User: The target is an HTH cro/C1-type domain-containing protein from Chromatiaceae: MSIDLEAIAKAIEADAGEPTPGLRESLAEMAADERSRTHTPEQIALREARAVLGLSQPAFARLIDTPVGTVRDWEQGRFPPPGSALLVARIAREHPEVLRPFLAEGEIGGHS
The starting 70-residue minibinder is: SMIRLHLELYENLPPYEVEDYFDIAFRIFGRQYPDKARSAMAQFREIAEQEPKYRQAVEFALSVFEEVLQ

A model of the two together, with the target as the first chain:
């Protein structure tokens, strides 16, 4: 399923009350980057782990006691994630039940 | 509105797919329209209080605006 980038741009501009310079170009650049498949195995592992757990970037950051900006940097490829983050990502993919108690323990619970 | 579209997409797609695009979109919005971004943050907080199912989507949007507006 692909995201409708024009719908996003229109919604942003409607809230802005005017055209927003650079918006469509930046969204298109991100879409092109995603299509290139240049992501490292580490970036893919982090994204897959969050998808399996159903966690936002901030929620995953809390799970591993890491600033959200750092997780964002890892996923965007600015810095390599440490081996401990990759281990958590592997556990999330292979044995997500192991991590679920830690979600509740950290007061991340309150979801459904 | 950008708020409701973000919440709708977040409900229906893997978080990282939505987050990549709204990271960019909300940063541009916050940079160009900081007062409107602060208003959007207040609306996001109210939504999370009233509709807990959106809490993670709201937390993401707030994290972006907080970085841009600091």
């Amino acid at each position: 399923m692909s995201i409708d980038l024009e719908a996003i741009a229109k919604a942003i501009e409607a809230d802005a009350g005017e055209p927003t310079p650079g918006l469509r170009e930046s969204l298109a650049e991100m879409a092109a980057d995603e299509r290139s498949r240049t992501h490292t195995p580490e970036q893919i592992a982090l994204r897959e782990a969050r998808a399996v757990l159903g966690l936002s970037q901030p929620a995953f950051a809390r799970l591993i006691d890491t600033p959200v900006g750092t997780v964002r940097d890892w996923e965007q490829g600015r810095f390599p994630p440490p081996g401990s983050a990759l281990l958590v990502a592997r556990i999330a993919r292979e044995h997500p039940e192991v991590l679920r108690p830690f979600l509740a323990e950290g007061e991340i619970g309150g979801h459904s | 509105s950008m708020i409701r579209l973000h919440l709708e997409l977040y409900e229906n797609l893997p978080p990282y797919e939505v987050e990549d695009y709204f990271d960019i979109a909300f940063r541009i919005f916050g940079r160009q329209y900081p007062d409107k971004a602060r208003s959007a943050m207040a609306q996001f907080r109210e939504i999370a209080e009233q509709e807990p199912k959106y809490r993670q989507a709201v937390e993401f949007a707030l994290s972006v605006f907080e970085e841009v507006l600091q």
Where do they meet?

Model: Binder helices 1 and 2 cover a hydrophobic target surface including Ile8, Ile12, Leu27 and Met30. Helices 2 and 4 meet a more polar region around target Arg50, Ser56, Arg62 and Arg72. Every structure and binding outcome here is computed, not measured.

User: Is swapping the binder's tyrosine 16 to tryptophan and isoleucine 24 to valine likely to hurt the interaction?

Model: No, it is predicted to stay about the same. Trp16 keeps tyrosine's contacts with target Arg47 and Ala51, while Val24 adds target Leu27 to Ser26 and Met30. The starting design remains the current lead.

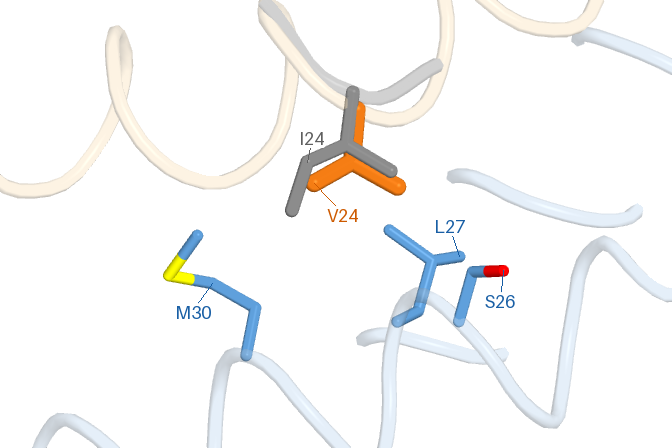
Isoleucine 24 to valine beside target Ser26, Leu27 and Met30, with the old side chain gray, the new orange and target residues blue. In every panel, a dashed line is a polar contact in that particular model; the text counts only contacts that most of the models share.

User: Does isoleucine 28 to methionine sacrifice binding strength?

Model: No, predicted strength is roughly preserved. Methionine keeps target Leu23 and reaches Gly22, but binder Tyr33 loses its hydrogen bond to target Thr20. The swap is not kept.

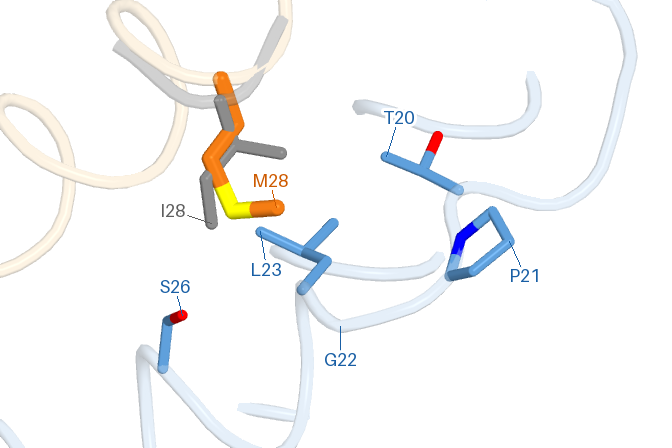
Isoleucine 28 to methionine near target Gly22 and Leu23.

User: How do phenylalanine 26 to leucine, phenylalanine 29 to tryptophan and tyrosine 33 to phenylalanine change binding?

Model: They erode predicted binding. Trp29 keeps the same neighbors, but Leu26 only grazes target Ile12. Lacking a hydroxyl, Phe33 loses the hydrogen bonds to target Glu18, Pro19 and Thr20. Either loss could matter.

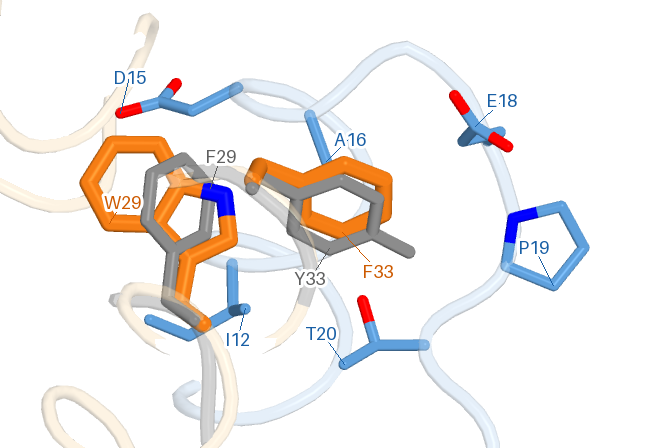
Tyrosine 33 to phenylalanine and phenylalanine 29 to tryptophan near target Ile12, Glu18 and Thr20.

User: Do leucine 5 to phenylalanine and leucine 9 to glutamine tighten or loosen the modelled complex?

Model: Neither, so the current lead stands. Phe5 covers target Ala7, Ile8 and Ala11 as leucine does, while Gln9 trades target Ile8 for Ile3.

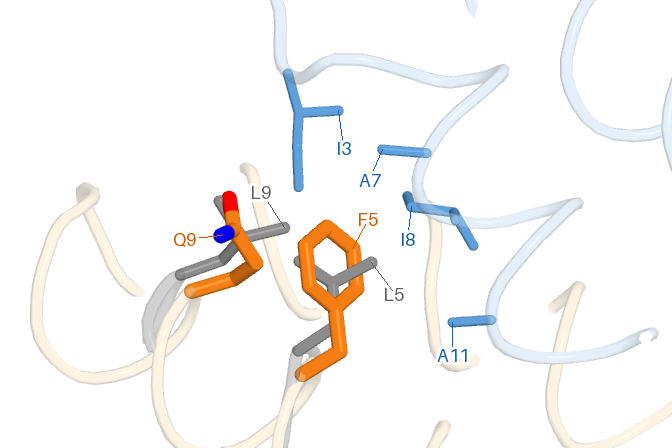
Leucine 5 to phenylalanine and leucine 9 to glutamine near target Ile3 and Ile8.

User: With both leucine 5 and leucine 9 to asparagine, would the binder lose grip?

Model: Yes, its predicted grip loosens greatly. Asn5 retains only target Ala11, and Asn9 scarcely reaches target Ile8. Two short polar side chains probably cover this greasy patch poorly.

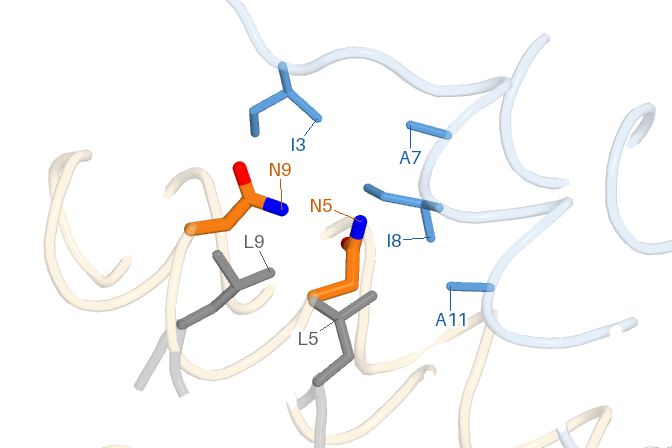
Leucines 5 and 9 to asparagine near target Ile8 and Ala11.

User: Are leucine 5 to serine, glutamate 19 to asparagine and arginine 27 to asparagine likely to hurt?

Model: Yes, the prediction is far worse, with no reliable placement of the binder. The swaps remove Leu5's hydrophobic bulk and the charge behind Glu19's salt bridge to target Arg50, but the new contacts are unknown.

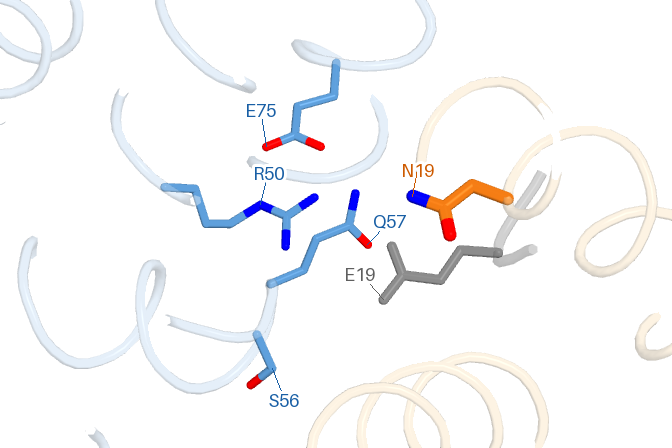
Glutamate 19 to asparagine, with target Arg50 and Gln57.

User: Do tyrosine 16 to tryptophan, isoleucine 24 to valine and glutamine 56 to aspartate sacrifice strength?

Model: No, predicted strength improves, and this becomes the current lead. Asp56, on helix 4, gives up glutamine's hydrogen bonds to the target backbone but still bonds to target Ser56 and gains a salt bridge with Arg62. The other two swaps are neutral as a pair, so aspartate's charge probably makes the difference.

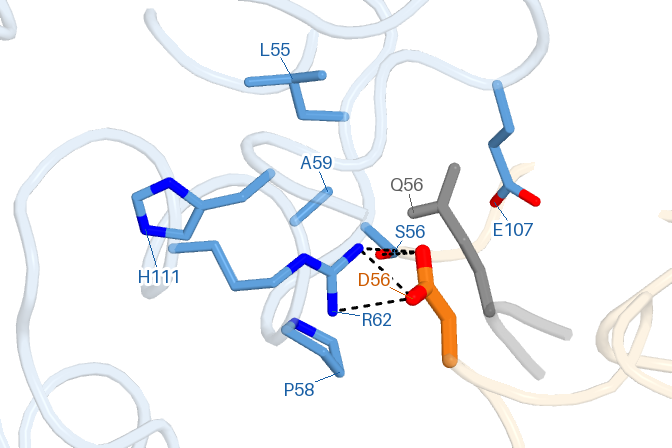
Glutamine 56 to aspartate near target Ser56, Pro58 and Arg62.

User: How do alanine 25 to tryptophan and arginine 27 to tyrosine change binding?

Model: They erode predicted binding severely. Trp25 spreads from target Ile12 onto Ile8 and Ala11, and Tyr27 meets target Met30. The binder shifts, however, and its Met2 and Leu5 lose contacts. Tryptophan may be too bulky for alanine's place.

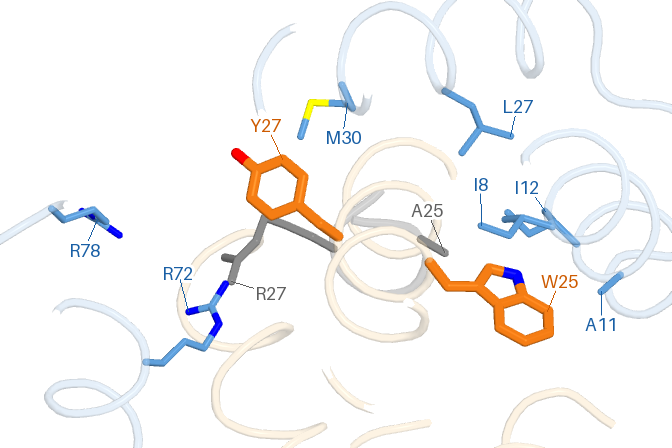
Alanine 25 to tryptophan and arginine 27 to tyrosine near target Ile8, Ile12 and Met30.

User: Do glutamate 19 to aspartate and tyrosine 21 to asparagine tighten or loosen the complex?

Model: The modelled complex loosens greatly. The shorter Asp19 loses the salt bridge to target Arg50. Tyr21 spans target Ile3, Leu5, Leu27, Met30 and Ala31, whereas asparagine reaches just Leu5 and Ile8. Both positions may need their reach.

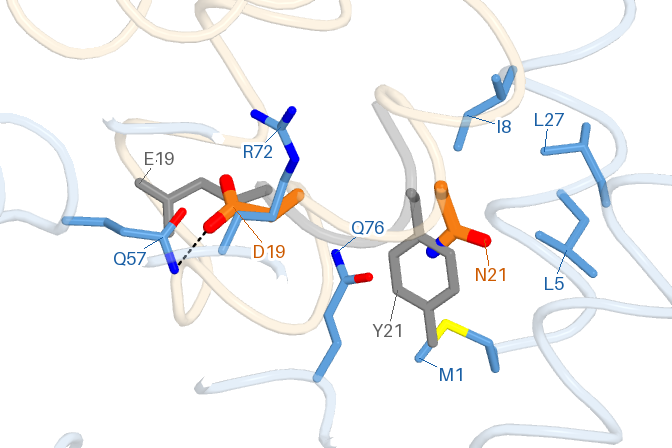
Tyrosine 21 to asparagine and glutamate 19 to aspartate near target Leu5, Leu27 and Gln57.

User: With methionine 2 to isoleucine and aspartate 56 to arginine, would the binder lose grip?

Model: Yes, its predicted grip loosens. Ile2 keeps methionine's contacts with target Ala11, Ile12 and Asp15. Arg56 settles against target Gly54, Leu55 and Ser56 but cannot form the salt bridge to Arg62, making the charge reversal the likelier cause.

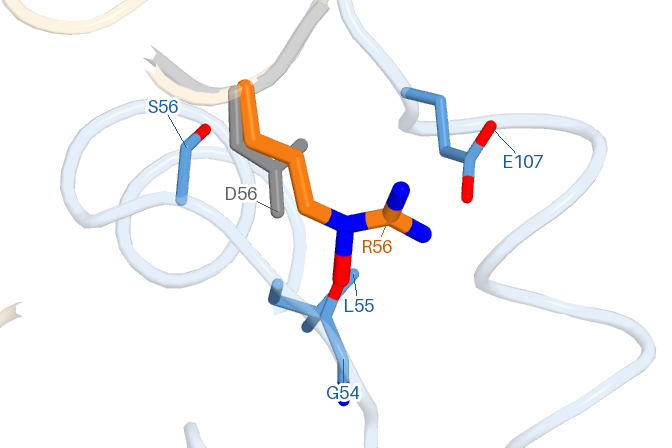
Aspartate 56 to arginine near target Gly54, Leu55 and Ser56, with the old binder overlaid on the new pose.

User: Are leucine 13 to asparagine and tyrosine 54 to valine likely to hurt?

Model: No, they are predicted to help, and both enter the current lead. Both lie in loops. Asn13 touches target Ile3 as leucine does, and neither residue at 54 consistently meets the target, so contacts don't explain the gain.

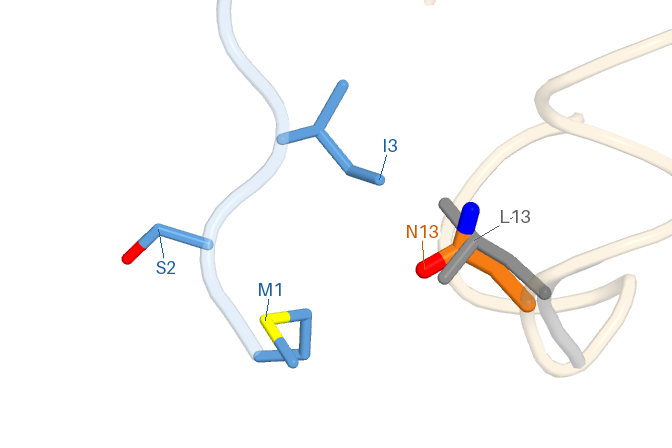
Leucine 13 to asparagine near target Ile3.

User: Do leucine 5 to valine, aspartate 56 to asparagine and glutamate 59 to tryptophan sacrifice strength?

Model: Yes, predicted strength falls sharply. Val5 loses target Ala7, and Trp59 leaves target Pro58 for Gly106 and Glu107. With both acids gone, so are their salt bridges to target Arg62, plausibly a major cost.

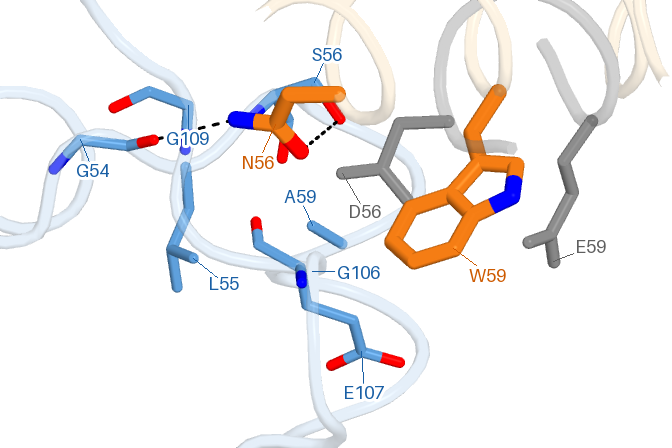
Aspartate 56 to asparagine and glutamate 59 to tryptophan near target Ser56, Gly106 and Glu107.

User: How does aspartate 20 to proline change binding?

Model: It boosts predicted binding and joins the current lead. Aspartate, on helix 2, pairs with target Arg47 and Gln76 but sits near the negative Glu34. Proline rests against target Met30 and Glu34, and binder Trp16 gains contact with target Arg47. Relieving the repulsion may outweigh the lost polar bonds, which include binder Asp23's salt bridge to target Arg72.

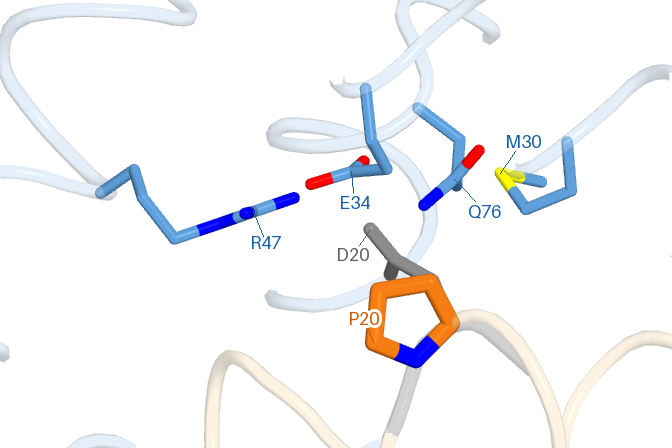
Aspartate 20 to proline near target Met30, Glu34 and Arg47.

User: Does phenylalanine 22 to tryptophan tighten or loosen the complex?

Model: Neither; the modelled binding is about the same, and the swap is not kept. Either ring lies against target Ile8, with small contact gains and losses elsewhere.

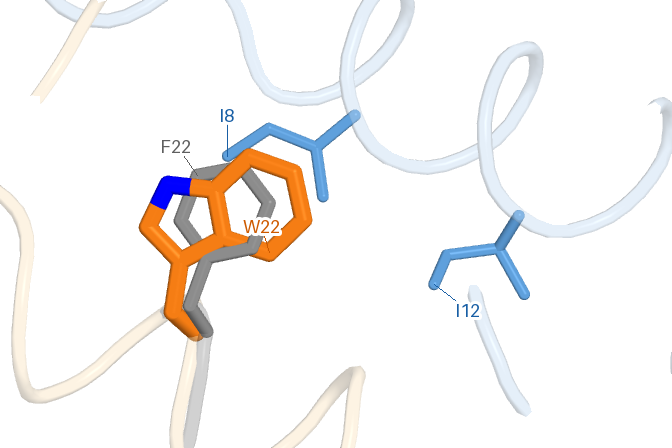
Phenylalanine 22 to tryptophan near target Ile8 and Ile12.

User: With both methionine 2 and arginine 27 to tryptophan, would the binder lose grip?

Model: Yes, its predicted grip loosens greatly. Trp2 keeps methionine's neighbors, while Trp27 ends the repulsion with target Arg72 and Arg78 but finds no stable partner. Binder Leu5 and Phe26 lose target Ala11 and Ile12, respectively, perhaps through crowding, though the cause is unclear.

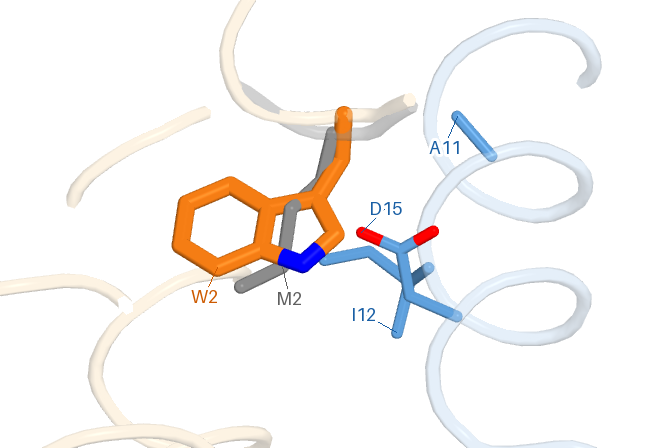
Methionine 2 to tryptophan near target Ala11, Ile12 and Asp15.

User: Are proline 15 to aspartate, proline 20 to aspartate and valine 24 to arginine likely to hurt?

Model: Yes, the prediction is far worse. Position 15 loses target Ser56, and Asp20 restores the repulsion with target Glu34. Arg24 hydrogen-bonds to target Ser26 but brings charge beside hydrophobic Leu27 and Met30. Each could contribute.

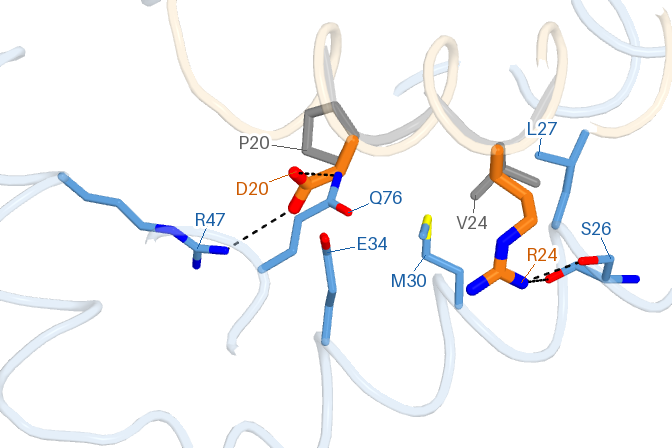
Valine 24 to arginine and proline 20 to aspartate near target Ser26, Met30 and Glu34.

User: Do tryptophan 16 to tyrosine and proline 20 to aspartate sacrifice strength?

Model: Yes, predicted strength drops. Trp16 now covers target Arg47, Arg50, Ala51, Gly54 and Leu55, whereas tyrosine retains only Arg47. Asp20 again approaches target Glu34, and may explain the drop without any effect from the ring.

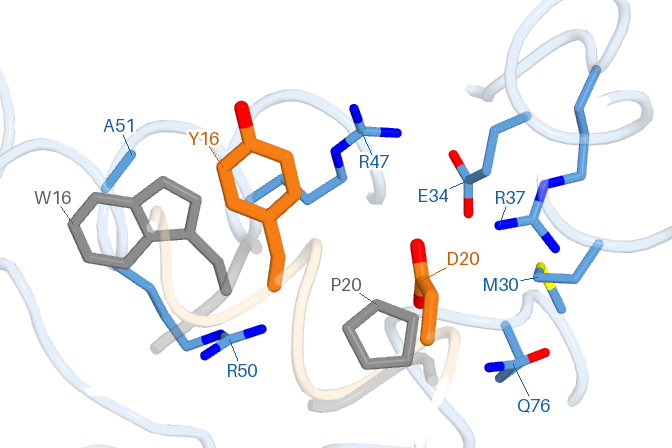
Tryptophan 16 to tyrosine and proline 20 to aspartate near target Glu34, Arg47 and Arg50.

User: How do glutamine 32 to phenylalanine and valine 64 to tyrosine change binding?

Model: They erode predicted binding severely. Phe32 touches target Thr20 but cannot make glutamine's hydrogen bond to the backbone of target Pro21. Tyr64 leans on target Arg72, which binder Asp23 stops touching. The rings seem poor replacements for what is lost.

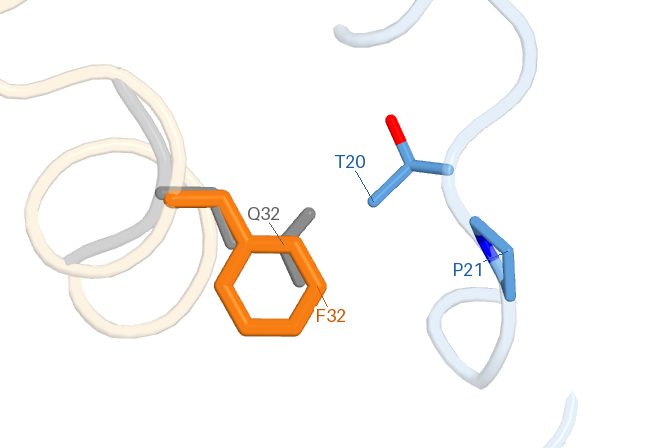
Glutamine 32 to phenylalanine near target Thr20 and Pro21.

User: Does tyrosine 21 to tryptophan tighten or loosen the complex?

Model: It loosens the modelled complex. Tryptophan gains target Ile8 but loses Met1 and Leu27, and binder Pro20 loses target Glu34. With this swap made alone, tyrosine appears to fit the pocket better.

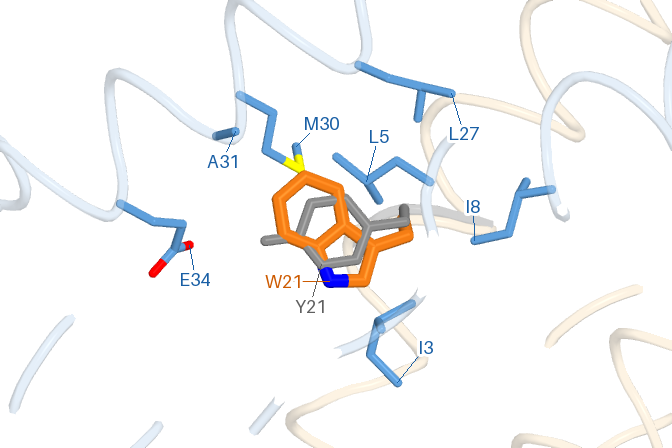
Tyrosine 21 to tryptophan near target Ile8, Leu27 and Met30.

User: Which design is best overall?

Model: The current lead, predicted to bind far better than the start, with a confidently modelled interface. It carries Asn13, Trp16, Pro20, Val24, Val54 and Asp56.
Its sequence is: SMIRLHLELYENNPPWEVEPYFDVAFRIFGRQYPDKARSAMAQFREIAEQEPKVRDAVEFALSVFEEVLQ

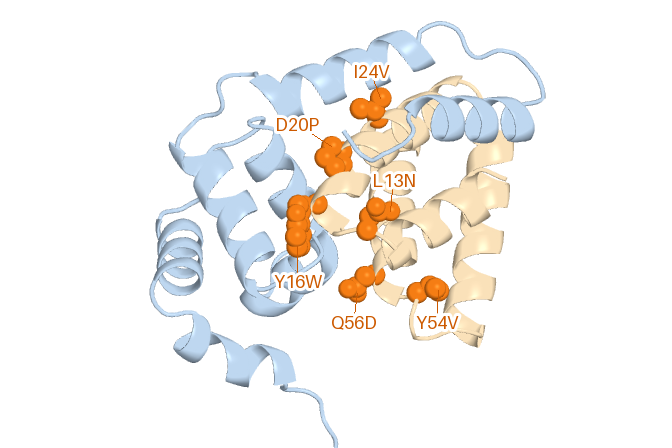
The final complex, with the target pale blue, the binder pale orange and changed side chains as orange spheres.

User: What does this target want from a binder?

Model: The predictions favor hydrophobic cover around target Ile8 and Ile12, from binder Met2, leucine or phenylalanine at 5, a small Ala25 and aromatics at 22, 26 and 29. They favor Tyr21 across target Leu27 and Met30, valine or isoleucine at 24, and uncharged Pro20 beside target Glu34.

In the polar region, they favor binder Glu19 facing target Arg50, Trp16 alongside, and Asp56 and Glu59 facing target Arg62. Binder Gln32 and Tyr33 supply hydrogen bonds to the target loop around Thr20. Asn13 and Val54 help as a pair, for unclear reasons.

The predictions discourage a larger ring at 21. Steps with several swaps also suggest avoiding small polar residues at 5 and 21, removal of the acids at 19, 56 and 59, and added bulk at 2, 25 or 27, though they cannot isolate each swap's share.